# Editing an antibody Fv against asparaginyl-tRNA synthetase 1

The target was asparaginyl-tRNA synthetase 1 from Bilateria, the enzyme that attaches asparagine to its tRNA. The sequence used may cover only one domain. Its binding site combined charged and polar loops with neighbouring strand residues and one face of a helix.

Target sequence: MSSEVIRGTAEMVLELYVSDREGNDATGDGTKEKPFKTGLKALMTVGKEPFPTIYVDSQKENERWDVISKSQMKNIKKMWHREQMKNDSREKKEAEDNLRREKNLEEAKKIIIKNDPSLPEPACERI

Starting Fv: VH: EVKLEESGGGLVQPGGSMKLSCVASRFDISDYDMNWVRQSPEKGLEWVAQIRISSDGYATHYAESVKGRFTISRDDSKSSVYLQMNNLRAEDTGIYYCTGSKFSNWGQGTLVTVSA VL: DIVMTQAAPSVPVTPGESVSISCRSSKSLLTFNAYDDLYWFLQRPGQSPQLLIYRGEERYSGVPDRFSGSGSGTAFTLRISRVEAEDVGVYYCMQTYDSPLTFGAGTKLELK

Structure prediction before any mutation:
């Protein structure tokens, strides 16, 4: 069945609601009562395929919700894939920057200790 | 089944005033932003004004060409939208349509003629 | 303001032919929800506009499937397969991406 089952829970997310007008990505939870504002947020919240059924604002008179069109879903999936690639690249760069900072800091400590042995041992602020 | 019906158009001299009405039937306008759109041979279709729903504070928006002269309002209990037009000019001549924010239903239009 | 351009003021057609009508916007109409804020209307002689296509490509209820919308961003096309006599009129594109809402100048479909 759906891969939406969260580890350690029996709940399945079968439907998510997205509304340009009433939705809020910061406070919404994807329910009919508290929809997301963007389809991208909905897909990011699920995190992987397959995605549940997505409902959007209906164009039909006197109808509130309609199933997202195949075309719109395809386009939102493209946006989602693009964001996944962007996040992966950013995380890789941050890891590389952190490694560089760690090496620079270690080299600076070696220089300070070697050049001035009379300095007291730097306080280790573990807290 | 959904019907929007505009009224109140007619002949007016430049500088005059006129109030248009739009009445909806089988359509709960309280859930929709409502628009006036006009049409003339010279300019084609031209959006004029919008009034949003009550949860948005009935906010209004106007085309620059009518700002300060036209006032859109609504009475949801009467299923009605209005356009008060002041200081009318020849270029305001056209057919005025009322339509909701989905643009799926349009009235038949009411003709406004501004002529000396 | 977003300028909507329909380059062809009229298109002659023989019944049964297929035609395409173009519309361009001066700014991308693609929303953060991956649809375009682009509408197509038909106005038959003496009538008010009627909605054909919304969100750039979605056919409105009751519109025959010989009407289809395509394109995204700044370039849009309305295609009419197997044109019928009742399809005569003026076709308008409209954007709702930014205020003010703006229309193209229209493309008149005429029987040859």
């Amino acid at each position: 069945m759906s891969s939406e089952v969260i580890r350690g829970t029996a709940e399945m997310v079968l439907e998510l609601y997205v509304s340009d007008r009433e939705g809020n990505d910061a406070t919404g939870d994807g329910t009919k009562e508290k929809p997301f504002k963007t389809g991208l947020k909905a897909l990011m919240t699920v995190g992987k395929e397959p995605f549940p059924t997505i409902y959007v604002d209906s164009q039909k008179e006197n109808e509130r919700w309609d199933v997202i069109s195949k075309s719109q879903m395809k386009n939102i999936k493209k946006m989602w894939h693009r964001e996944q690639m962007k996040n992966d690249s950013r995380e890789k760069k941050e890891a590389e920057d952190n490694l560089r900072r760690e090496k620079n800091l270690e080299e600076a400590k070696k220089i300070i200790i070697k050049n001035d042995p009379s300095l007291p041992e730097p306080a280790c602020e573990r807290i | 089944e959904v019907k929007l019906e505009e009224s109140g158009g007619g002949l007016v001299q430049p500088g005059g005033s006129m109030k248009l009405s739009c009445v909806a039937s089988r359509f709960d306008i309280s859930d929709y932003d409502m628009n006036w759109v006009r049409q003339s041979p010279e300019k084609g279709l031209e959006w004029v004004a919008q009034i949003r729903i009550s949860s948005d504070g009935y906010a209004t928006h106007y085309a620059e060409s009518v700002k300060g002269r036209f006032t859109i309002s609504r009475d949801d209990s009467k299923s009605s939208v209005y356009l008060q037009m002041n200081n009318l000019r020849a270029e305001d001549t056209g057919i005025y349509y009322c339509t909701g924010s989905k643009f799926s239903n349009w009235g038949q239009g009411t003709l406004v003629t501004v002529s000396a | 303001d977003i300028v909507m351009t329909q380059a062809a003021p009229s298109v002659p057609v023989t019944p049964g032919e297929s035609v395409s009508i173009s519309c361009r916007s001066s700014k991308s109409l693609l929303t953060f929800n991956a649809y375009d804020d682009l509408y197509w209307f038909l106005q038959r002689p003496g009538q008010s506009p009627q909605l054909l296509i919304y969100r750039g490509e979605e056919r409105y209820s009751g519109v025959p499937d010989r009407f289809s919308g395509s394109g995204s961003g700044t370039a849009f096309t309305l295609r009419i397969s197997r044109v019928e006599a009742e399809d005569v009129g003026v076709y308008y594109c409209m954007q709702t991406y930014d205020s003010p809402l703006t229309f193209g100048a229209g493309t008149k479909l005429e029987l040859k």

All structures and outcomes here were computed predictions, not measurements. Numbering is sequential along each chain, with no antibody scheme. Binder residues are marked VH or VL, and unmarked residues belong to the target.

In the starting model, VH met R21 and the loop from S58 to E63. VL CDR-L1 lay against D20, K37 to G39 and the helix carrying Q72, while VL CDR-L2 reached D57, Q59, S69 and S71.

## VL Y39→Q

With VL Y39→Q, the binder's predicted hold on the target tightened. The CDR-L1 tyrosine had only grazed Q59, and the glutamine made no lasting target contact.

The contacts changed on VH instead. VH D28 gained a backbone hydrogen bond to N62, VH Y32 settled against E61, and VH S104 switched its bond from E61 to the Q59 backbone. VH K102 lost its bonds to the S58 and K60 backbones. The benefit was probably indirect, with the smaller side chain letting VH reseat. This variant became the template, the design on which further edits were made.

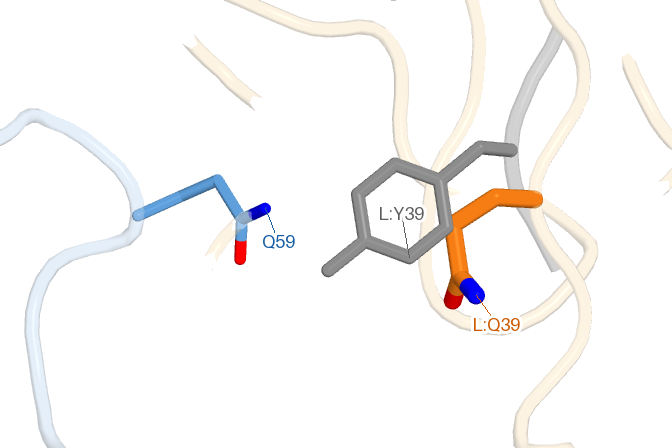
VL Y39→Q near target Q59, with the old side chain in gray, the new one in orange and target residues in blue. Only one of the repeated predictions is pictured each time, with dashes for its possible hydrogen bonds; the text goes by what most predictions agree on, which may be fewer bonds.

## VL Y35→L

Modelled binding of the VL Y35→L variant was weaker than the template's. This CDR-L1 tyrosine had rested against D20 and hydrogen-bonded to it, whereas leucine, which has no polar group, touched only Q72. VL N33 lost its bond to D20, VL R55 its salt bridge to D20, and VL A34 its backbone bond to N75. The tyrosine may therefore have steadied its neighbours too. The edit was dropped.

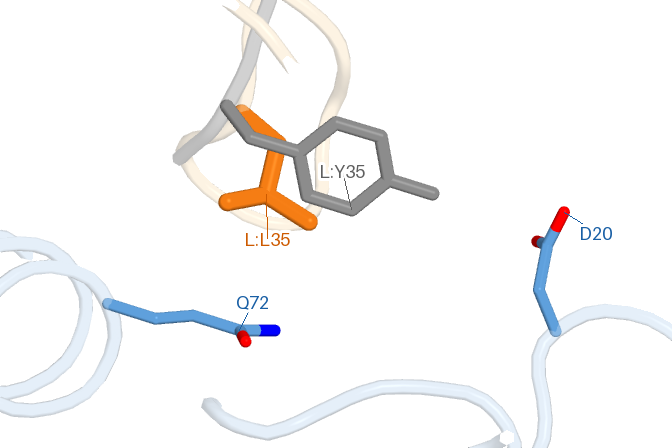
VL Y35→L with target D20 and Q72.

## VL E57→D

With VL E57→D, the binder was predicted to hold the target more firmly. Shortening this CDR-L2 side chain kept its charge but moved its hydrogen bond from N75 to S71.

VL R55 exchanged its D20 salt bridge for a bond to the backbone of target D57, and VH K102 regained the S58 backbone. VL E58 let go of S71 and leaned on S69, while VH D28 lost N62. The shorter, less flexible acid plausibly fitted better beside the helix. This variant became the template.

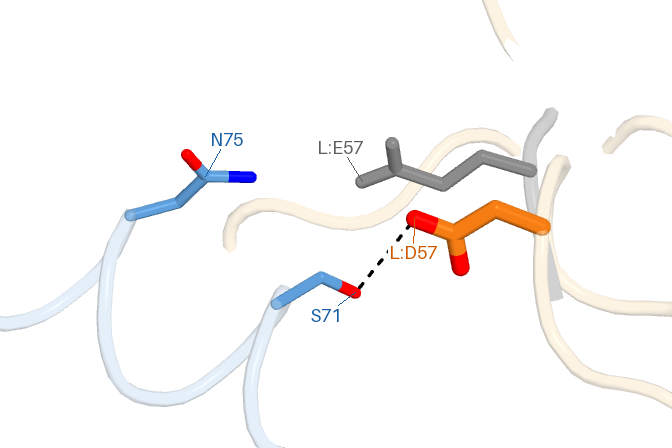
VL E57→D with target S71 and N75.

## VL A34→G and VL E58→R

Predicted affinity fell sharply with VL A34→G and VL E58→R together. In CDR-L1, glycine kept the backbone bond to N75 but lost alanine's nonpolar contact with N75 and I76. In CDR-L2, arginine gave up the hydrogen bond to S69 for a salt bridge with D66 and a bond to the V67 backbone.

The pose shifted, and VL F32, VL Y35 and VL Y60 stopped resting against T38, D20 and Q59, respectively. The new salt bridge evidently did not make up for this, though neither edit can be blamed alone. Both were dropped.

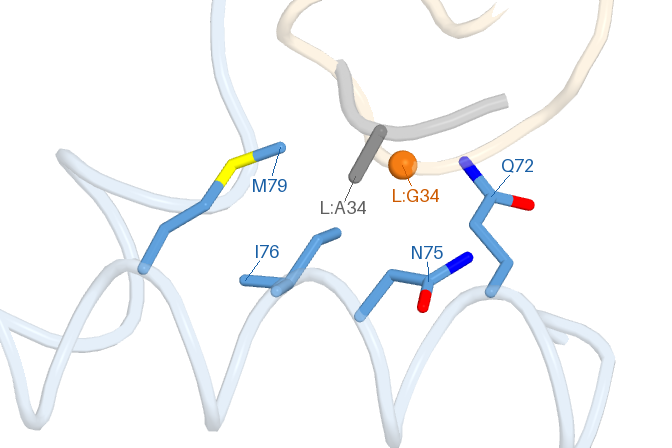
VL A34→G with target Q72, N75, I76 and M79.

## VL F32→M and VL N33→D

With VL F32→M and VL N33→D in CDR-L1, the computed hold loosened. Phenylalanine had lain across D20, K37 and T38, but methionine merely brushed M79. Asparagine had bonded to D20, Q72 and the K37 and G39 backbones. Aspartate kept the G39 bond and added one to the L40 backbone, but no longer engaged D20.

VL Y35 also lost D20. Repulsion between the new carboxylate and D20 is a plausible cause, as is removal of the aromatic ring. The template was kept.

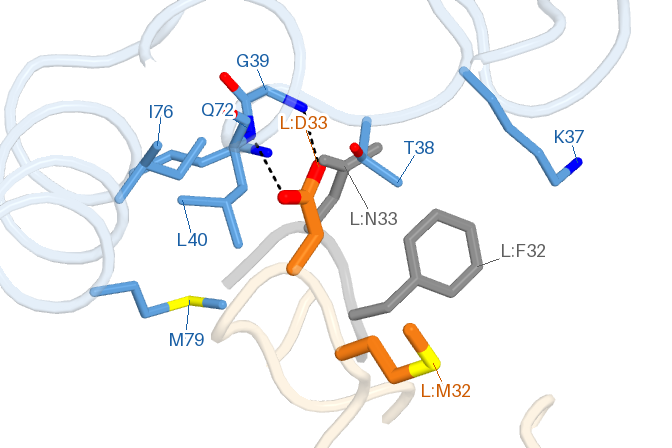
VL F32→M and VL N33→D with target residues including K37, T38, G39, L40 and M79.

## VL Y35→F

The VL Y35→F variant was predicted to bind far more weakly than the template. Without the hydroxyl, the ring still touched Q72 but lost both its hydrogen bond and its close contact with D20. No other contacts changed, which points to the hydroxyl, a good donor for a carboxylate, as the important feature. Tyrosine stayed.

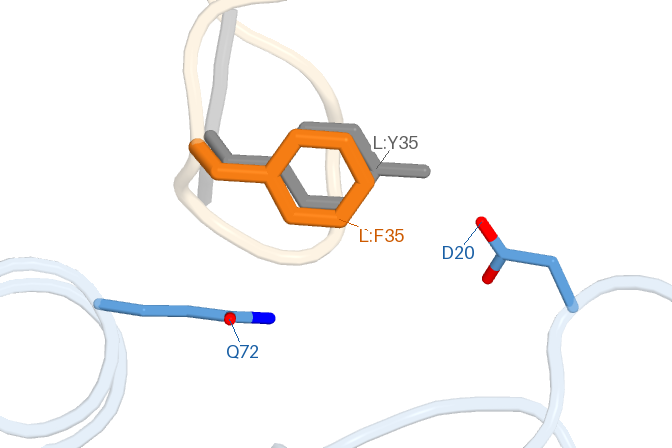
VL Y35→F with target D20 and Q72.

## VL N33→H

With VL N33→H, the modelled binder held the target much less firmly. Histidine still bonded to D20 and touched K37, but lost asparagine's bonds to Q72 and to the K37 and G39 backbones. VL Y35 came away from D20, and VL R55 from target D57. The bulkier ring apparently could not reproduce the amide's bonding geometry, and the edit was dropped.

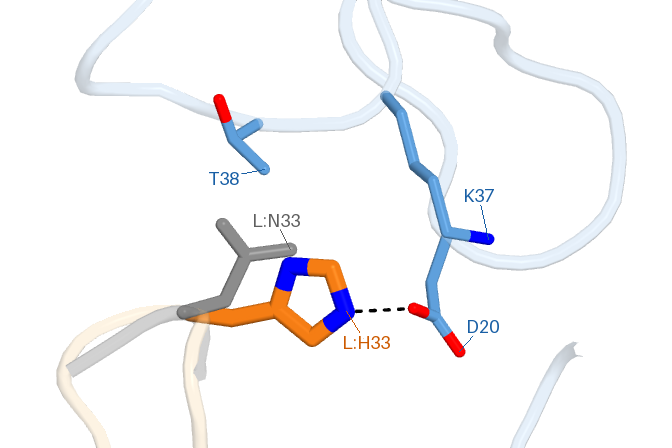
VL N33→H with target D20, K37 and T38, with the old binder laid onto the new pose.

## VL R55→L

Predicted affinity for the VL R55→L variant went down steeply. The CDR-L2 arginine had donated a hydrogen bond to the backbone of target D57, which a leucine side chain cannot do. The variant could not be placed reliably on the target, so its contacts offer no explanation. A hydrophobic residue may simply be ill suited to this polar patch. The template was kept.

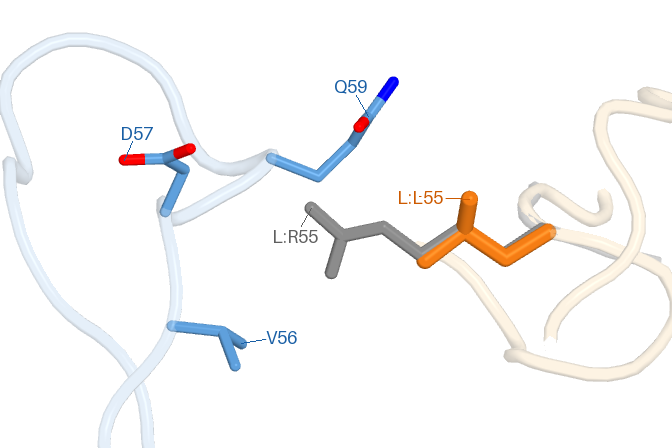
VL R55→L laid onto the earlier design's pose, with target V56, D57 and Q59.

## VL Y54→G and VL Y60→T

With VL Y54→G in the framework and VL Y60→T in CDR-L2, the predicted hold was essentially unchanged. Both rings had pressed against Q59. Glycine scarcely reached it, threonine had no persistent contact, and VH K102 lost its backbone bond to Q59.

Meanwhile, VH F27 and VH Y32 closed against N62, and VH Y32 bonded to the E63 backbone. These gains may have offset the losses. Neither edit was carried forward.

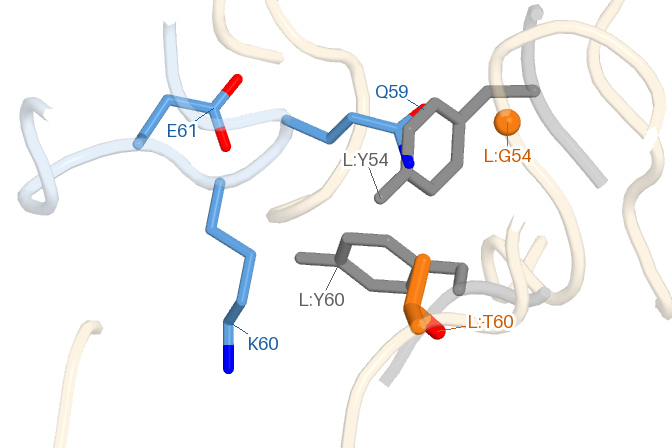
VL Y54→G and VL Y60→T with target Q59, K60 and E61.

## VL Y60→K

Computed binding of the VL Y60→K variant was weaker than the template's. Lysine gave up the ring's contact with Q59 and found no stable partner. The bonds from VH K102 to Q59 and from VL R55 to target D57 also disappeared. Unlike the threonine-containing variant, this one gained nothing elsewhere, and a positive charge near target K60 may have added to the cost. The edit was dropped.

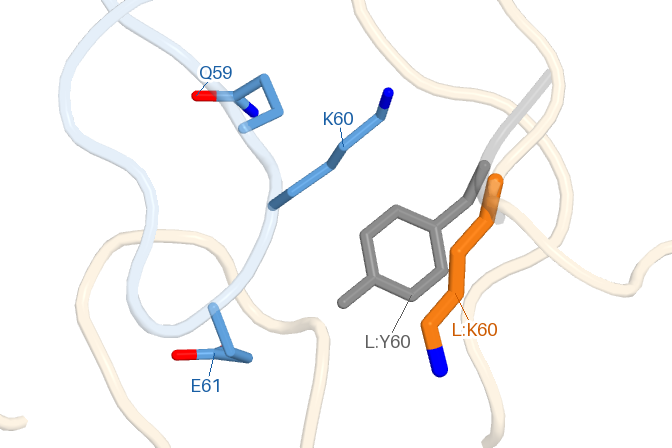
VL Y60→K with target Q59, K60 and E61.

## VL N33→V

With VL N33→V, the binder was expected to hold the target far less firmly. In a shifted pose, valine touched V18, D20 and V56 but made none of asparagine's hydrogen bonds. VL Y35 lost D20, and VH K102 lost its bond to Q59. New bonds from VH Y32 to E61 and from VL E58 to Q72 did not rescue the variant. Nonpolar contact seemed a poor substitute for the amide's network, and asparagine stayed.

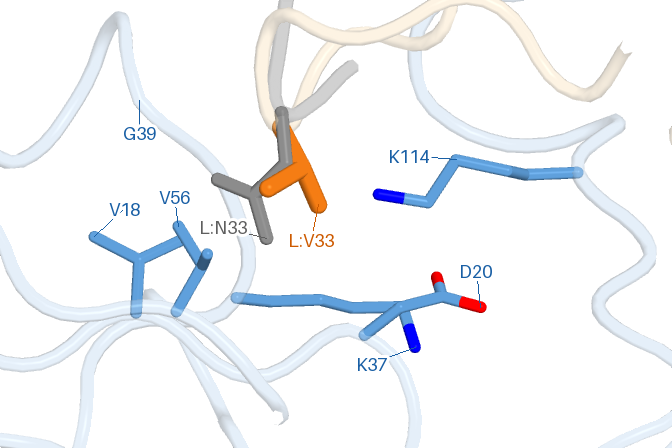
VL N33→V with target residues including V18, D20, K37, G39 and V56, with the old binder laid onto the new pose.

## VL Y35→H

Predicted affinity for the VL Y35→H variant dropped sharply. Histidine bonded to Q72 instead of D20, and VL R55 lost the backbone of target D57. Although aromatic and able to donate a hydrogen bond, histidine is shorter than tyrosine and probably could not reach D20, the partner also lost with leucine and phenylalanine. The template was kept.

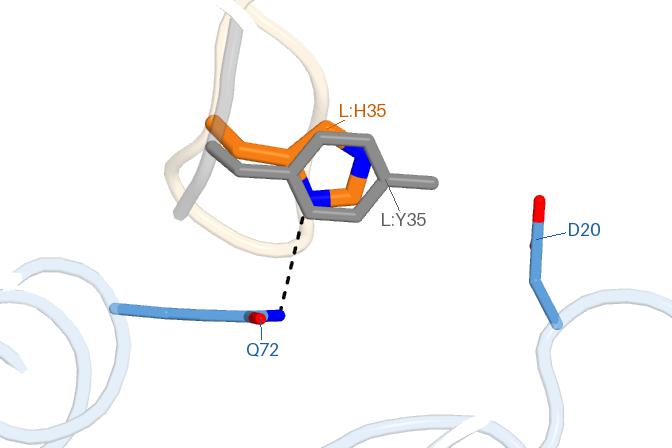
VL Y35→H with target D20 and Q72.

## VL R55→K and VL P100→I

With VL R55→K and VL P100→I, the modelled hold tightened. Lysine retained the positive charge and bonded to Q72 in place of the target D57 backbone, while VL Y35 lost contact with Q72. In CDR-L3, neither proline nor isoleucine touched the target consistently.

Lysine may have suited the helix better, or isoleucine may have acted indirectly through loop shape, but their effects were not separated. Both entered the template.

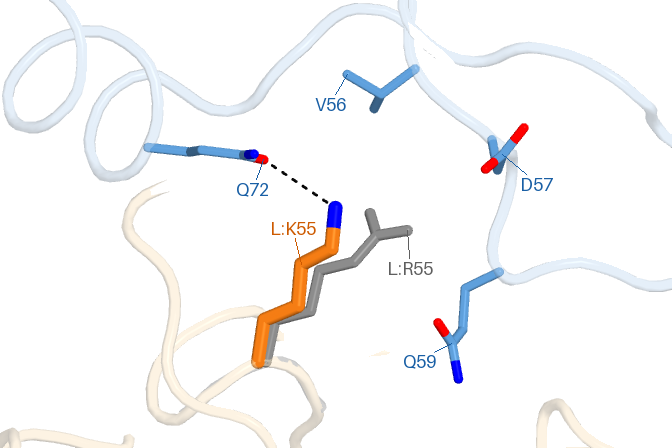
VL R55→K with target V56, D57, Q59 and Q72.

## VL Y54→P

Predicted binding of the VL Y54→P variant was far weaker than the template's. Proline touched Q59 as tyrosine had, but VL L51 and VL Y60 no longer did. VH K102 traded its Q59 bond for bonds to the K60 and E63 backbones.

Glycine had been tolerated here alongside VL Y60→T, so losing the ring is unlikely to be the whole explanation. Proline's rigid backbone and missing amide hydrogen may have distorted the framework leading into CDR-L2. The edit was dropped.

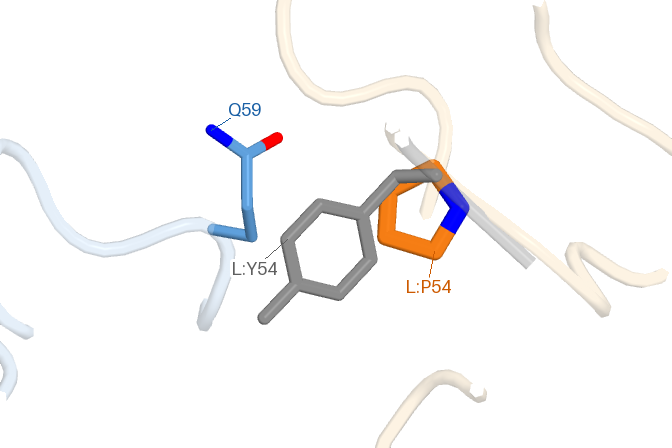
VL Y54→P with target Q59.

## The final design

The best design carried VL Y39→Q, VL E57→D, VL R55→K and VL P100→I. It was predicted to bind far better than the starting Fv, with a confidently modelled interface.

Final Fv: VH: EVKLEESGGGLVQPGGSMKLSCVASRFDISDYDMNWVRQSPEKGLEWVAQIRISSDGYATHYAESVKGRFTISRDDSKSSVYLQMNNLRAEDTGIYYCTGSKFSNWGQGTLVTVSA VL: DIVMTQAAPSVPVTPGESVSISCRSSKSLLTFNAYDDLQWFLQRPGQSPQLLIYKGDERYSGVPDRFSGSGSGTAFTLRISRVEAEDVGVYYCMQTYDSILTFGAGTKLELK

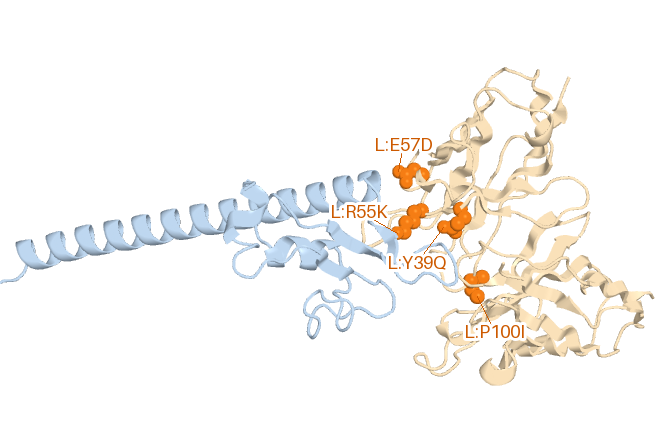
The final complex, with the target in pale blue, the binder in pale orange and side chains that differ from the start as orange spheres.

## What the target wants from a binder

The predictions favored precisely placed hydrogen-bond donors around D20: a compact amide at VL N33, which also reached the K37 and G39 backbones, and a hydroxyl-bearing ring at VL Y35. Beside them, VL F32 and VL A34 supplied nonpolar contact, though each was edited only as part of a pair.

Near the helix, the models preferred a short acid at VL position 57 for S71 and a positively charged donor at VL position 55, with VL E58 serving S69. Glutamine was favored over tyrosine at VL position 39. The rings of VL Y54 and VL Y60 flanked Q59 but could be replaced together at little predicted cost.

VH was never edited, so its preferences remained untested. It paired VH D33 and VH D56 with R21, and held Q59 to N62 mainly through VH F27, VH Y32, VH K102 and VH N105.

The predictions argued against replacing VL N33 or VL Y35, even conservatively, and against proline at VL position 54, leucine at VL position 55 and lysine at VL position 60. They also disfavored new contacts that came at the expense of the CDR-L1 fit around D20.